Interviewer: How does a nanobody grip a site where greasy side chains lie among charged and polar ones? The target is an integron-associated effector binding protein domain-containing protein from Bacteria candidate phyla.

Target: MKNIISGLFVRTTNENNKASEDLGNLWGEFIQKDLKSEFGENIVSPLVYVVYTNYENDFKKGDYDVYLGFKVKEKTSDFPSIFVEEEKFQIFEFDYNSVEDIAEAWKKIWAMTDLPRKYSFDLEEYDFENKKFKIYISLK

Starting nanobody: EVQLVESGGGLVQAGESLRLSCAASGSTSSDDIWGWYRQPPGKQREGVAAITPGGNTHYAESVKGRFAISKANAKNTVYLQMNSLRPEDTAVYYCKVLSFPAEYWGQGTQVTVSS

The predicted pose of the binder on its target:
Amino acid sequence: MKNIISGLFVRTTNENNKASEDLGNLWGEFIQKDLKSEFGENIVSPLVYVVYTNYENDFKKGDYDVYLGFKVKEKTSDFPSIFVEEEKFQIFEFDYNSVEDIAEAWKKIWAMTDLPRKYSFDLEEYDFENKKFKIYISLK
Amino acid sequence: EVQLVESGGGLVQAGESLRLSCAASGSTSSDDIWGWYRQPPGKQREGVAAITPGGNTHYAESVKGRFAISKANAKNTVYLQMNSLRPEDTAVYYCKVLSFPAEYWGQGTQVTVSS
């Protein structure tokens, strides 16, 4: 998958529950800003992406970057952007009805001790129209 | 399923205040994020304010210090207090709730501010 994701940015960590607060704020800003209208014809699809990248270490320790936004045709200087390179991904599809199910999905992935995670790019892909989401995990 | 109904719109004079309400029917979650949007005549819809589950608020620059979003959890209702209204605040105001993975919109309520 060769894609430009443009939107909002935060650098955070799972340590001391910092990510819970920072990601909540990021989604609040996303809702307030109405980026779909802002990007207009530059948006490739209505799917919303969360991109995790630039990990210092792994999911337990260290800082990482988070982008929240849309796949766009071309980068602009007005918004943070990340180029997601072609990766070998394992894709997880989960049924869910609430935010708790998203957290449970990540707990299941974290419990997979044999999963050879690369920690280059990991993505959440949200299809709000069809009420579905996927998690993409980069593999070595 | 969630249905959202906005109320409290109307015609007011510049400098006056108005309070919009958005009531939800059906089940909502404490993890839901609520927002207010507006569409001025002949313009694209724009985001006005949002409130997160933790109570953090976010505002468009054009309304900071004049508008306040708040939530009454016991009533499944979100409010937009609009103070010091200006003619450029004239718009149809929409409520939205993001209840992952779904989003729901209200039908809109008209606010007209005369000079």

Designer: It has to cover the nonpolar surface without stranding polar groups away from water. All structures and outcomes here are computed from predicted complexes, not measured. Numbering runs sequentially along each chain, without an antibody scheme.

Interviewer: What does Leu98Tyr do in the nanobody's CDR3?

Designer: Computed binding goes down sharply. Leu98 sits against the target's Trp27, Ile31 and Phe128, whereas the mutant has no reliable placement. A long ring ending in a hydroxyl probably suits that nonpolar space poorly.

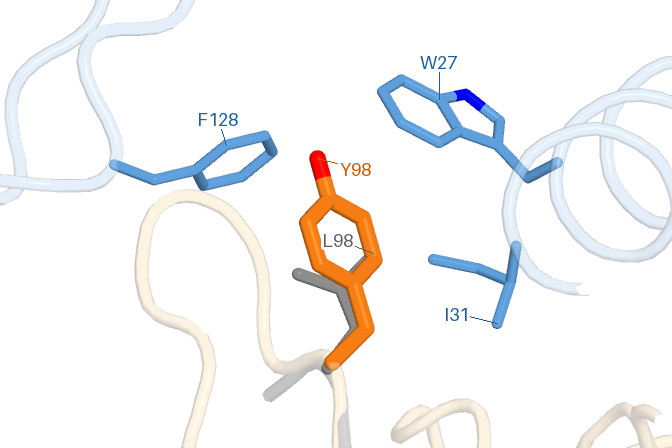
Leu98Tyr is laid onto the earlier pose by target Trp27, Ile31 and Phe128, with the old side chain gray, the new orange and target residues blue. Here and below, any dashes link polar atoms that lie close in one sampled model; the text goes by what most predictions agree on, which may be fewer bonds.

Interviewer: And Ile33Ser, in CDR1?

Designer: The modelled interaction gets weaker. Ile33 covers the target's Trp27 and Ile31, and a small polar serine would presumably leave them exposed, though the mutant's position is uncertain.

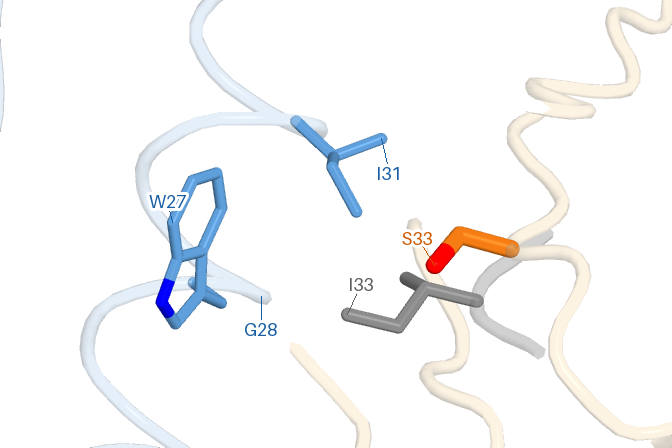
Ile33Ser is shown with target Trp27, Gly28 and Ile31.

Interviewer: What about Pro101Trp, in CDR3?

Designer: It is computed to be strongly unfavorable. Pro101 rests on the target's Tyr96, Asn97 and Lys131, and no dependable complex emerges with tryptophan. Proline restricts the backbone, so it may be holding the loop in shape.

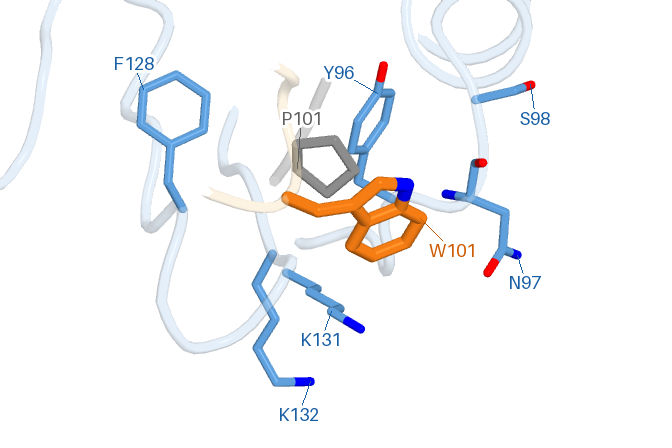
Pro101Trp appears near target Tyr96, Asn97, Phe128 and Lys131.

Interviewer: Suppose Phe100Ile and Pro101Ile come together.

Designer: Computed binding falls steeply. Phe100 normally nestles among the target's Trp27, Val99, Ile102, Tyr126 and Phe128, a natural home for an aromatic ring. Both ring and proline go, and the docking becomes unclear, so neither mutation can be singled out.

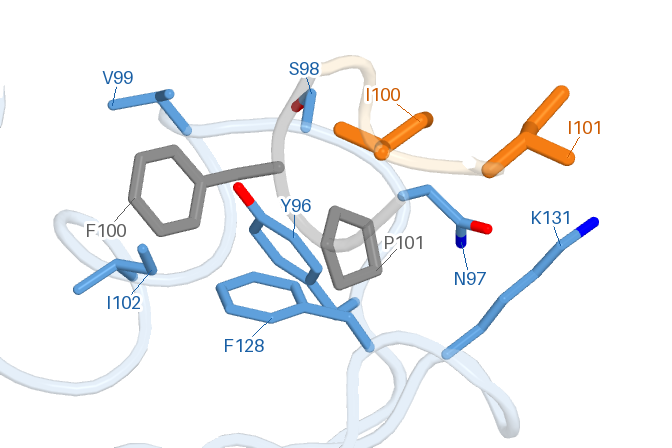
Phe100Ile and Pro101Ile are drawn with target Tyr96, Val99, Ile102 and Phe128.

Interviewer: How does Leu98Ile fare?

Designer: The modelled interaction gets much weaker, with no trustworthy pose. Isoleucine matches leucine in size and greasiness but branches closer to the backbone. Together with the tyrosine result, that suggests the target's Trp27, Ile31 and Phe128 select for shape.

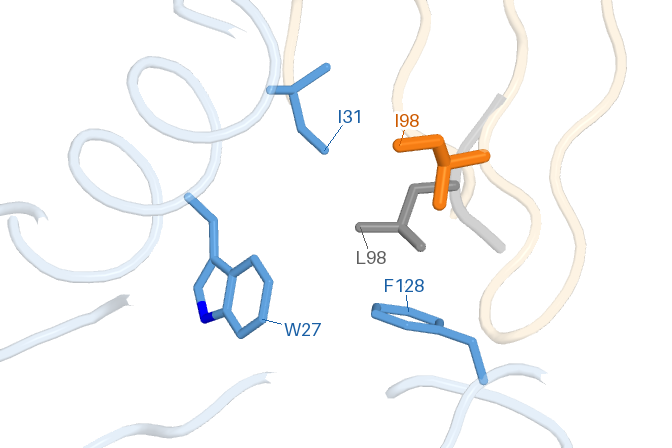
Leu98Ile is shown beside target Trp27, Ile31 and Phe128.

Interviewer: And Pro101Val?

Designer: Computed binding drops a long way, and the model cannot settle on an arrangement. Valine is close to proline in size, so bulk alone is an unlikely explanation. The ring's backbone constraint may be what matters.

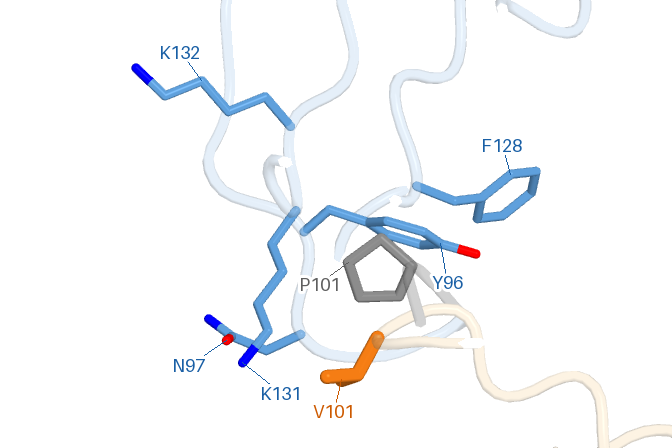
Pro101Val appears with target Tyr96, Asn97 and Lys131.

Interviewer: What happens with His58Leu, in CDR2?

Designer: The modelled interaction gets stronger, and this mutant replaces the starting design as the current lead. Histidine lies along the target's Asn25, Gly28, Glu29 and Gln32; leucine keeps all but Asn25. A nonpolar side chain may sit more comfortably over the exposed helix surface at glycine and the carbon portions of its neighbors.

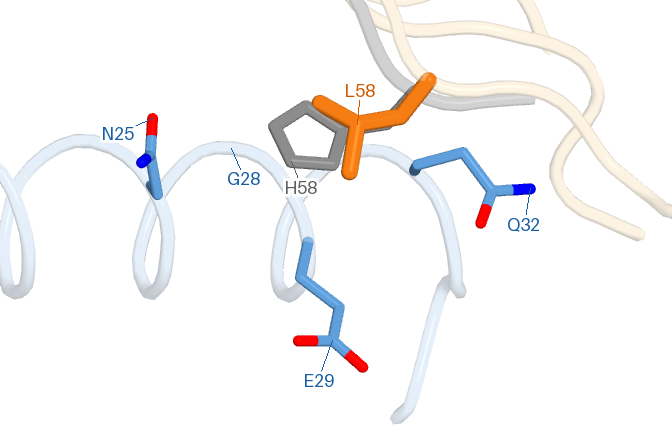
His58Leu is drawn against target Asn25, Gly28, Glu29 and Gln32.

Interviewer: What about Asn56Ser in CDR2 with Leu98Ile?

Designer: The pair is computed to be highly unfavorable, with no credible placement. In the current lead, Asn56 hydrogen-bonds to the target's Asn25, which a shorter serine might not reach. But Leu98Ile is already damaging alone, so serine's effect remains unknown.

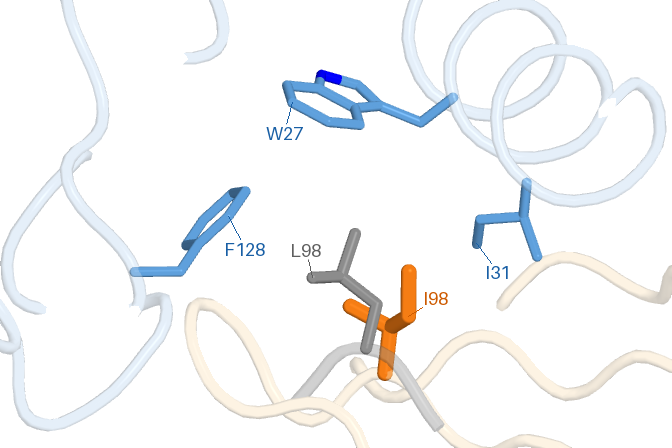
Leu98Ile is shown among target Trp27, Ile31 and Phe128.

Interviewer: And Leu58Asp?

Designer: Computed binding goes down heavily. The pose is unresolved, but aspartate would put a negative charge where leucine meets the target's Gly28, Glu29 and Gln32. Repulsion from Glu29 and the cost of burying a charge are both plausible.

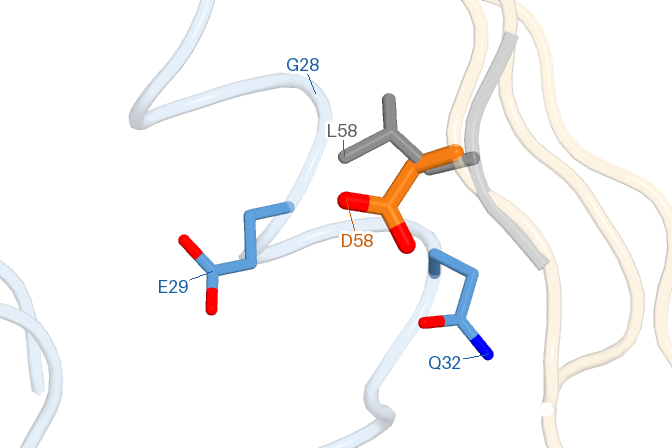
Leu58Asp appears by target Gly28, Glu29 and Gln32.

Interviewer: What does Gly54Arg do in CDR2?

Designer: Computed binding goes up, and the mutation joins Leu58 in the current lead. Glycine has no lasting contact, while arginine reaches out to hydrogen-bond with the target's Ser20 and lie against Glu21, whose charge complements its own. Elsewhere, the nanobody's Asp31 no longer sits close to the like-charged target Glu100, which may also help.

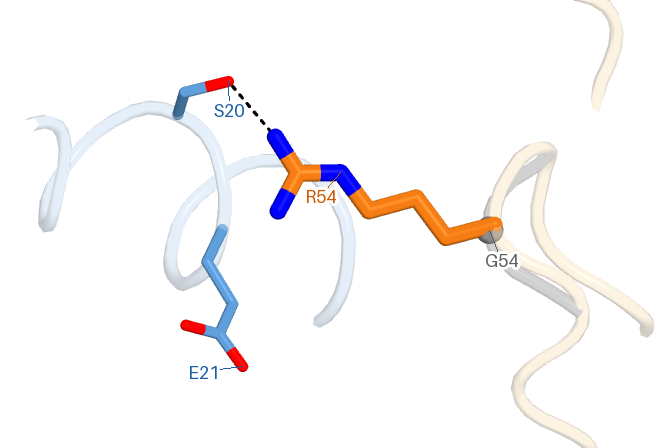
Gly54Arg is drawn with target Ser20 and Glu21.

Interviewer: How about Gly35Pro in CDR1 with Thr52Ser in CDR2?

Designer: The modelled interaction becomes far weaker, leaving no clear docking. Gly35 only grazes the target's Ile31, and Thr52 brushes Gly24 and Gly28, so the contacts explain little. Proline could distort the nanobody's backbone, but the two effects cannot be separated.

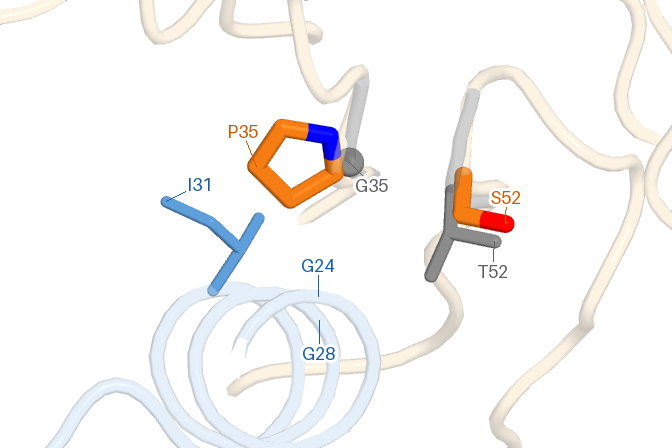
Thr52Ser and Gly35Pro are laid onto the earlier pose near target Gly24, Gly28 and Ile31.

Interviewer: And Ile33Met?

Designer: It is computed to be unfavorable. Methionine meets the same target residues as isoleucine, Trp27 and Ile31, so the contacts don't account for the loss. Perhaps its flexible chain costs more to hold still.

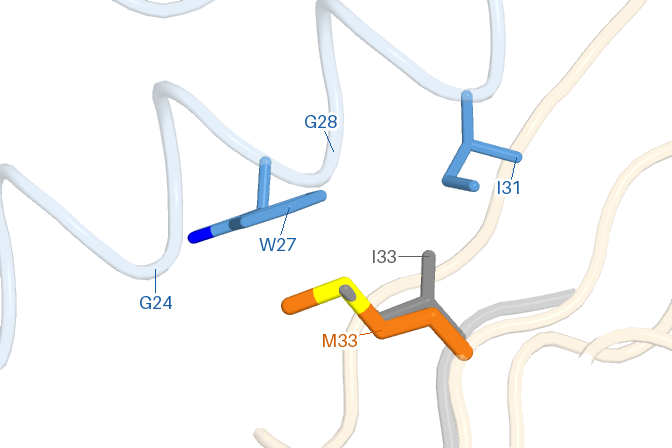
Ile33Met is shown with target Gly24, Trp27, Gly28 and Ile31.

Interviewer: What comes of Ala102Met, in CDR3?

Designer: A large fall in computed binding. Ala102 tucks against the target's Lys131, and the mutant cannot be placed with confidence. There may be too little room for a long side chain.

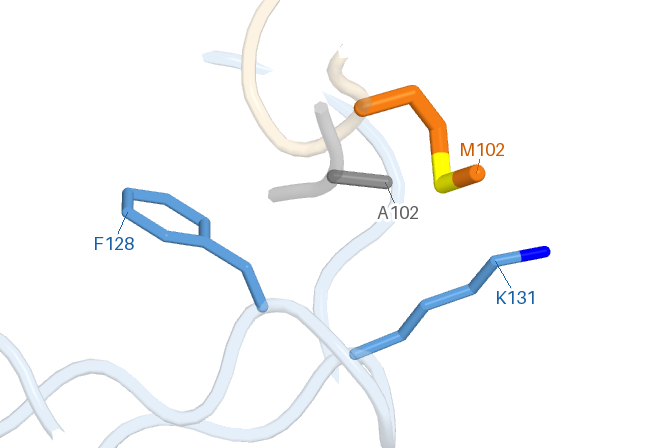
Ala102Met appears beside target Phe128 and Lys131.

Interviewer: Take Ala50Val in CDR2 with Tyr104Leu in CDR3.

Designer: Together they make the modelled interaction much weaker, and the pose uncertain. Ala50 fits against the target's Ile31 and Gln32, while Tyr104 only skims Lys131. Crowding by valine is plausible, though either mutation could be responsible.

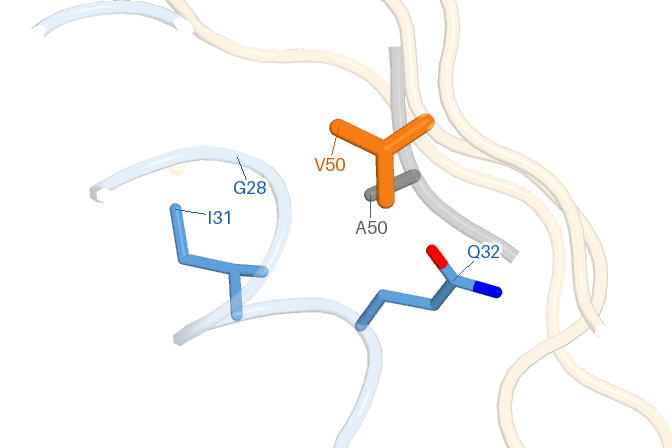
Ala50Val is drawn by target Gly28, Ile31 and Gln32.

Interviewer: What about Ile33Trp with Leu58Phe?

Designer: The combination is computed to be favorable, and both enter the current lead. Trp33 gives up the target's Ile31 but keeps Trp27, adds Val99 and Gly24, and hydrogen-bonds to the Gly24 backbone. Phe58 retains leucine's contacts and regains Asn25. Flat rings likely suit a helix face left open by glycines, but neither mutation can claim the gain alone.

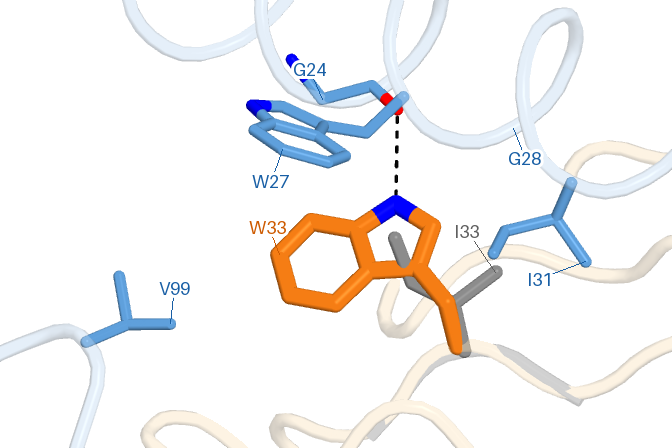
Ile33Trp is shown with target Gly24, Trp27, Ile31 and Val99.

Interviewer: And Ala50Tyr?

Designer: Computed binding goes down markedly, with no convincing complex. Alanine's methyl group already reaches the target's Ile31 and Gln32, so tyrosine probably overfills the gap. That would also fit the mutant containing Ala50Val.

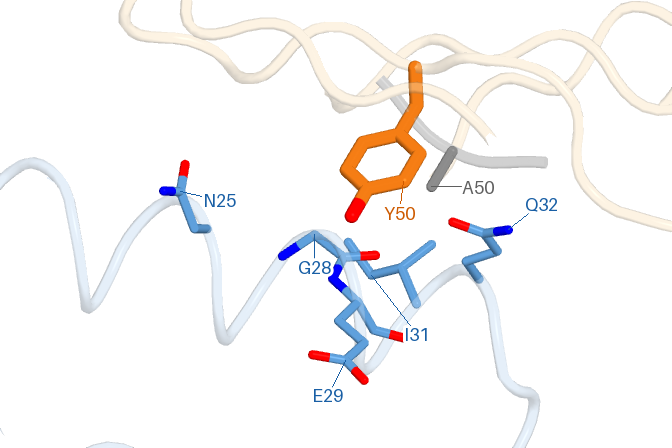
Ala50Tyr appears near target Gly28, Glu29, Ile31 and Gln32.

Interviewer: What happens with Thr52Tyr and Phe100Val?

Designer: The modelled interaction gets far weaker, and the placement is unreliable. Thr52 lightly touches the target's Gly24, Asn25 and Gly28, where tyrosine could crowd the helix. Valine would likely underfill Phe100's hydrophobic pocket. Either or both may contribute.

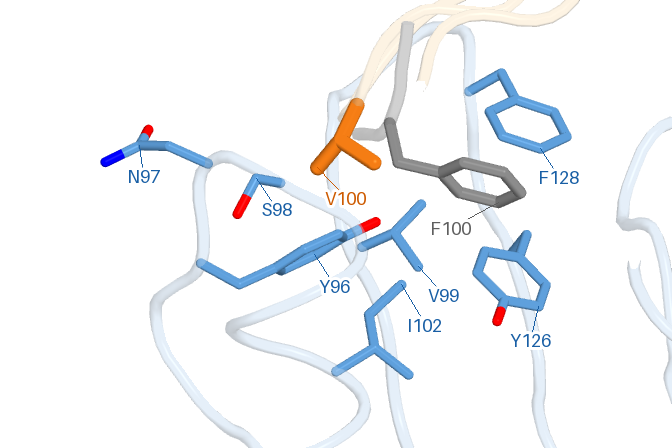
Phe100Val is laid onto the earlier pose among target Val99, Ile102, Tyr126 and Phe128.

Interviewer: Which design comes out best overall?

Designer: The one carrying Ile33Trp, Gly54Arg and His58Phe relative to the start. Its computed binding is far stronger than the starting nanobody's, and its interface is confidently predicted.

Final nanobody: EVQLVESGGGLVQAGESLRLSCAASGSTSSDDWWGWYRQPPGKQREGVAAITPRGNTFYAESVKGRFAISKANAKNTVYLQMNSLRPEDTAVYYCKVLSFPAEYWGQGTQVTVSS

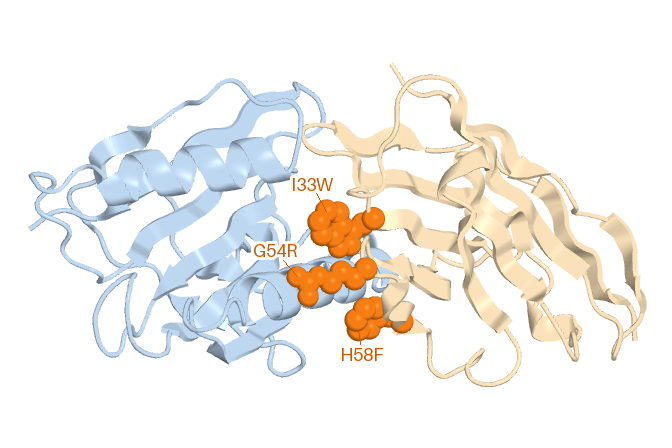
The whole final complex shows the target in pale blue, the binder in pale orange and the side chains that differ from the start as orange spheres.

Interviewer: So what does this target want from a binder?

Designer: The predictions favor a closely fitted CDR3 over the target's hydrophobic patch around Trp27 and Phe128: leucine at nanobody position 98, proline at 101, alanine at 102 and probably phenylalanine at 100, which is only ever changed alongside another residue. Along the target helix, they favor a small Ala50 and a nonpolar residue at 58, with Trp33 and Phe58 doing best as a pair.

Polar partners complete the final model. The nanobody's Arg54 forms a salt bridge with target Glu21, as framework Arg45 does with Asp34, while its Asn56 hydrogen-bonds to Asn25 and its Tyr37 to the Ile31 backbone. The predictions argue against negative charge at nanobody position 58, serine or methionine at 33, bulk at 50 or 102, and replacing Leu98 or Pro101, even with residues of similar size.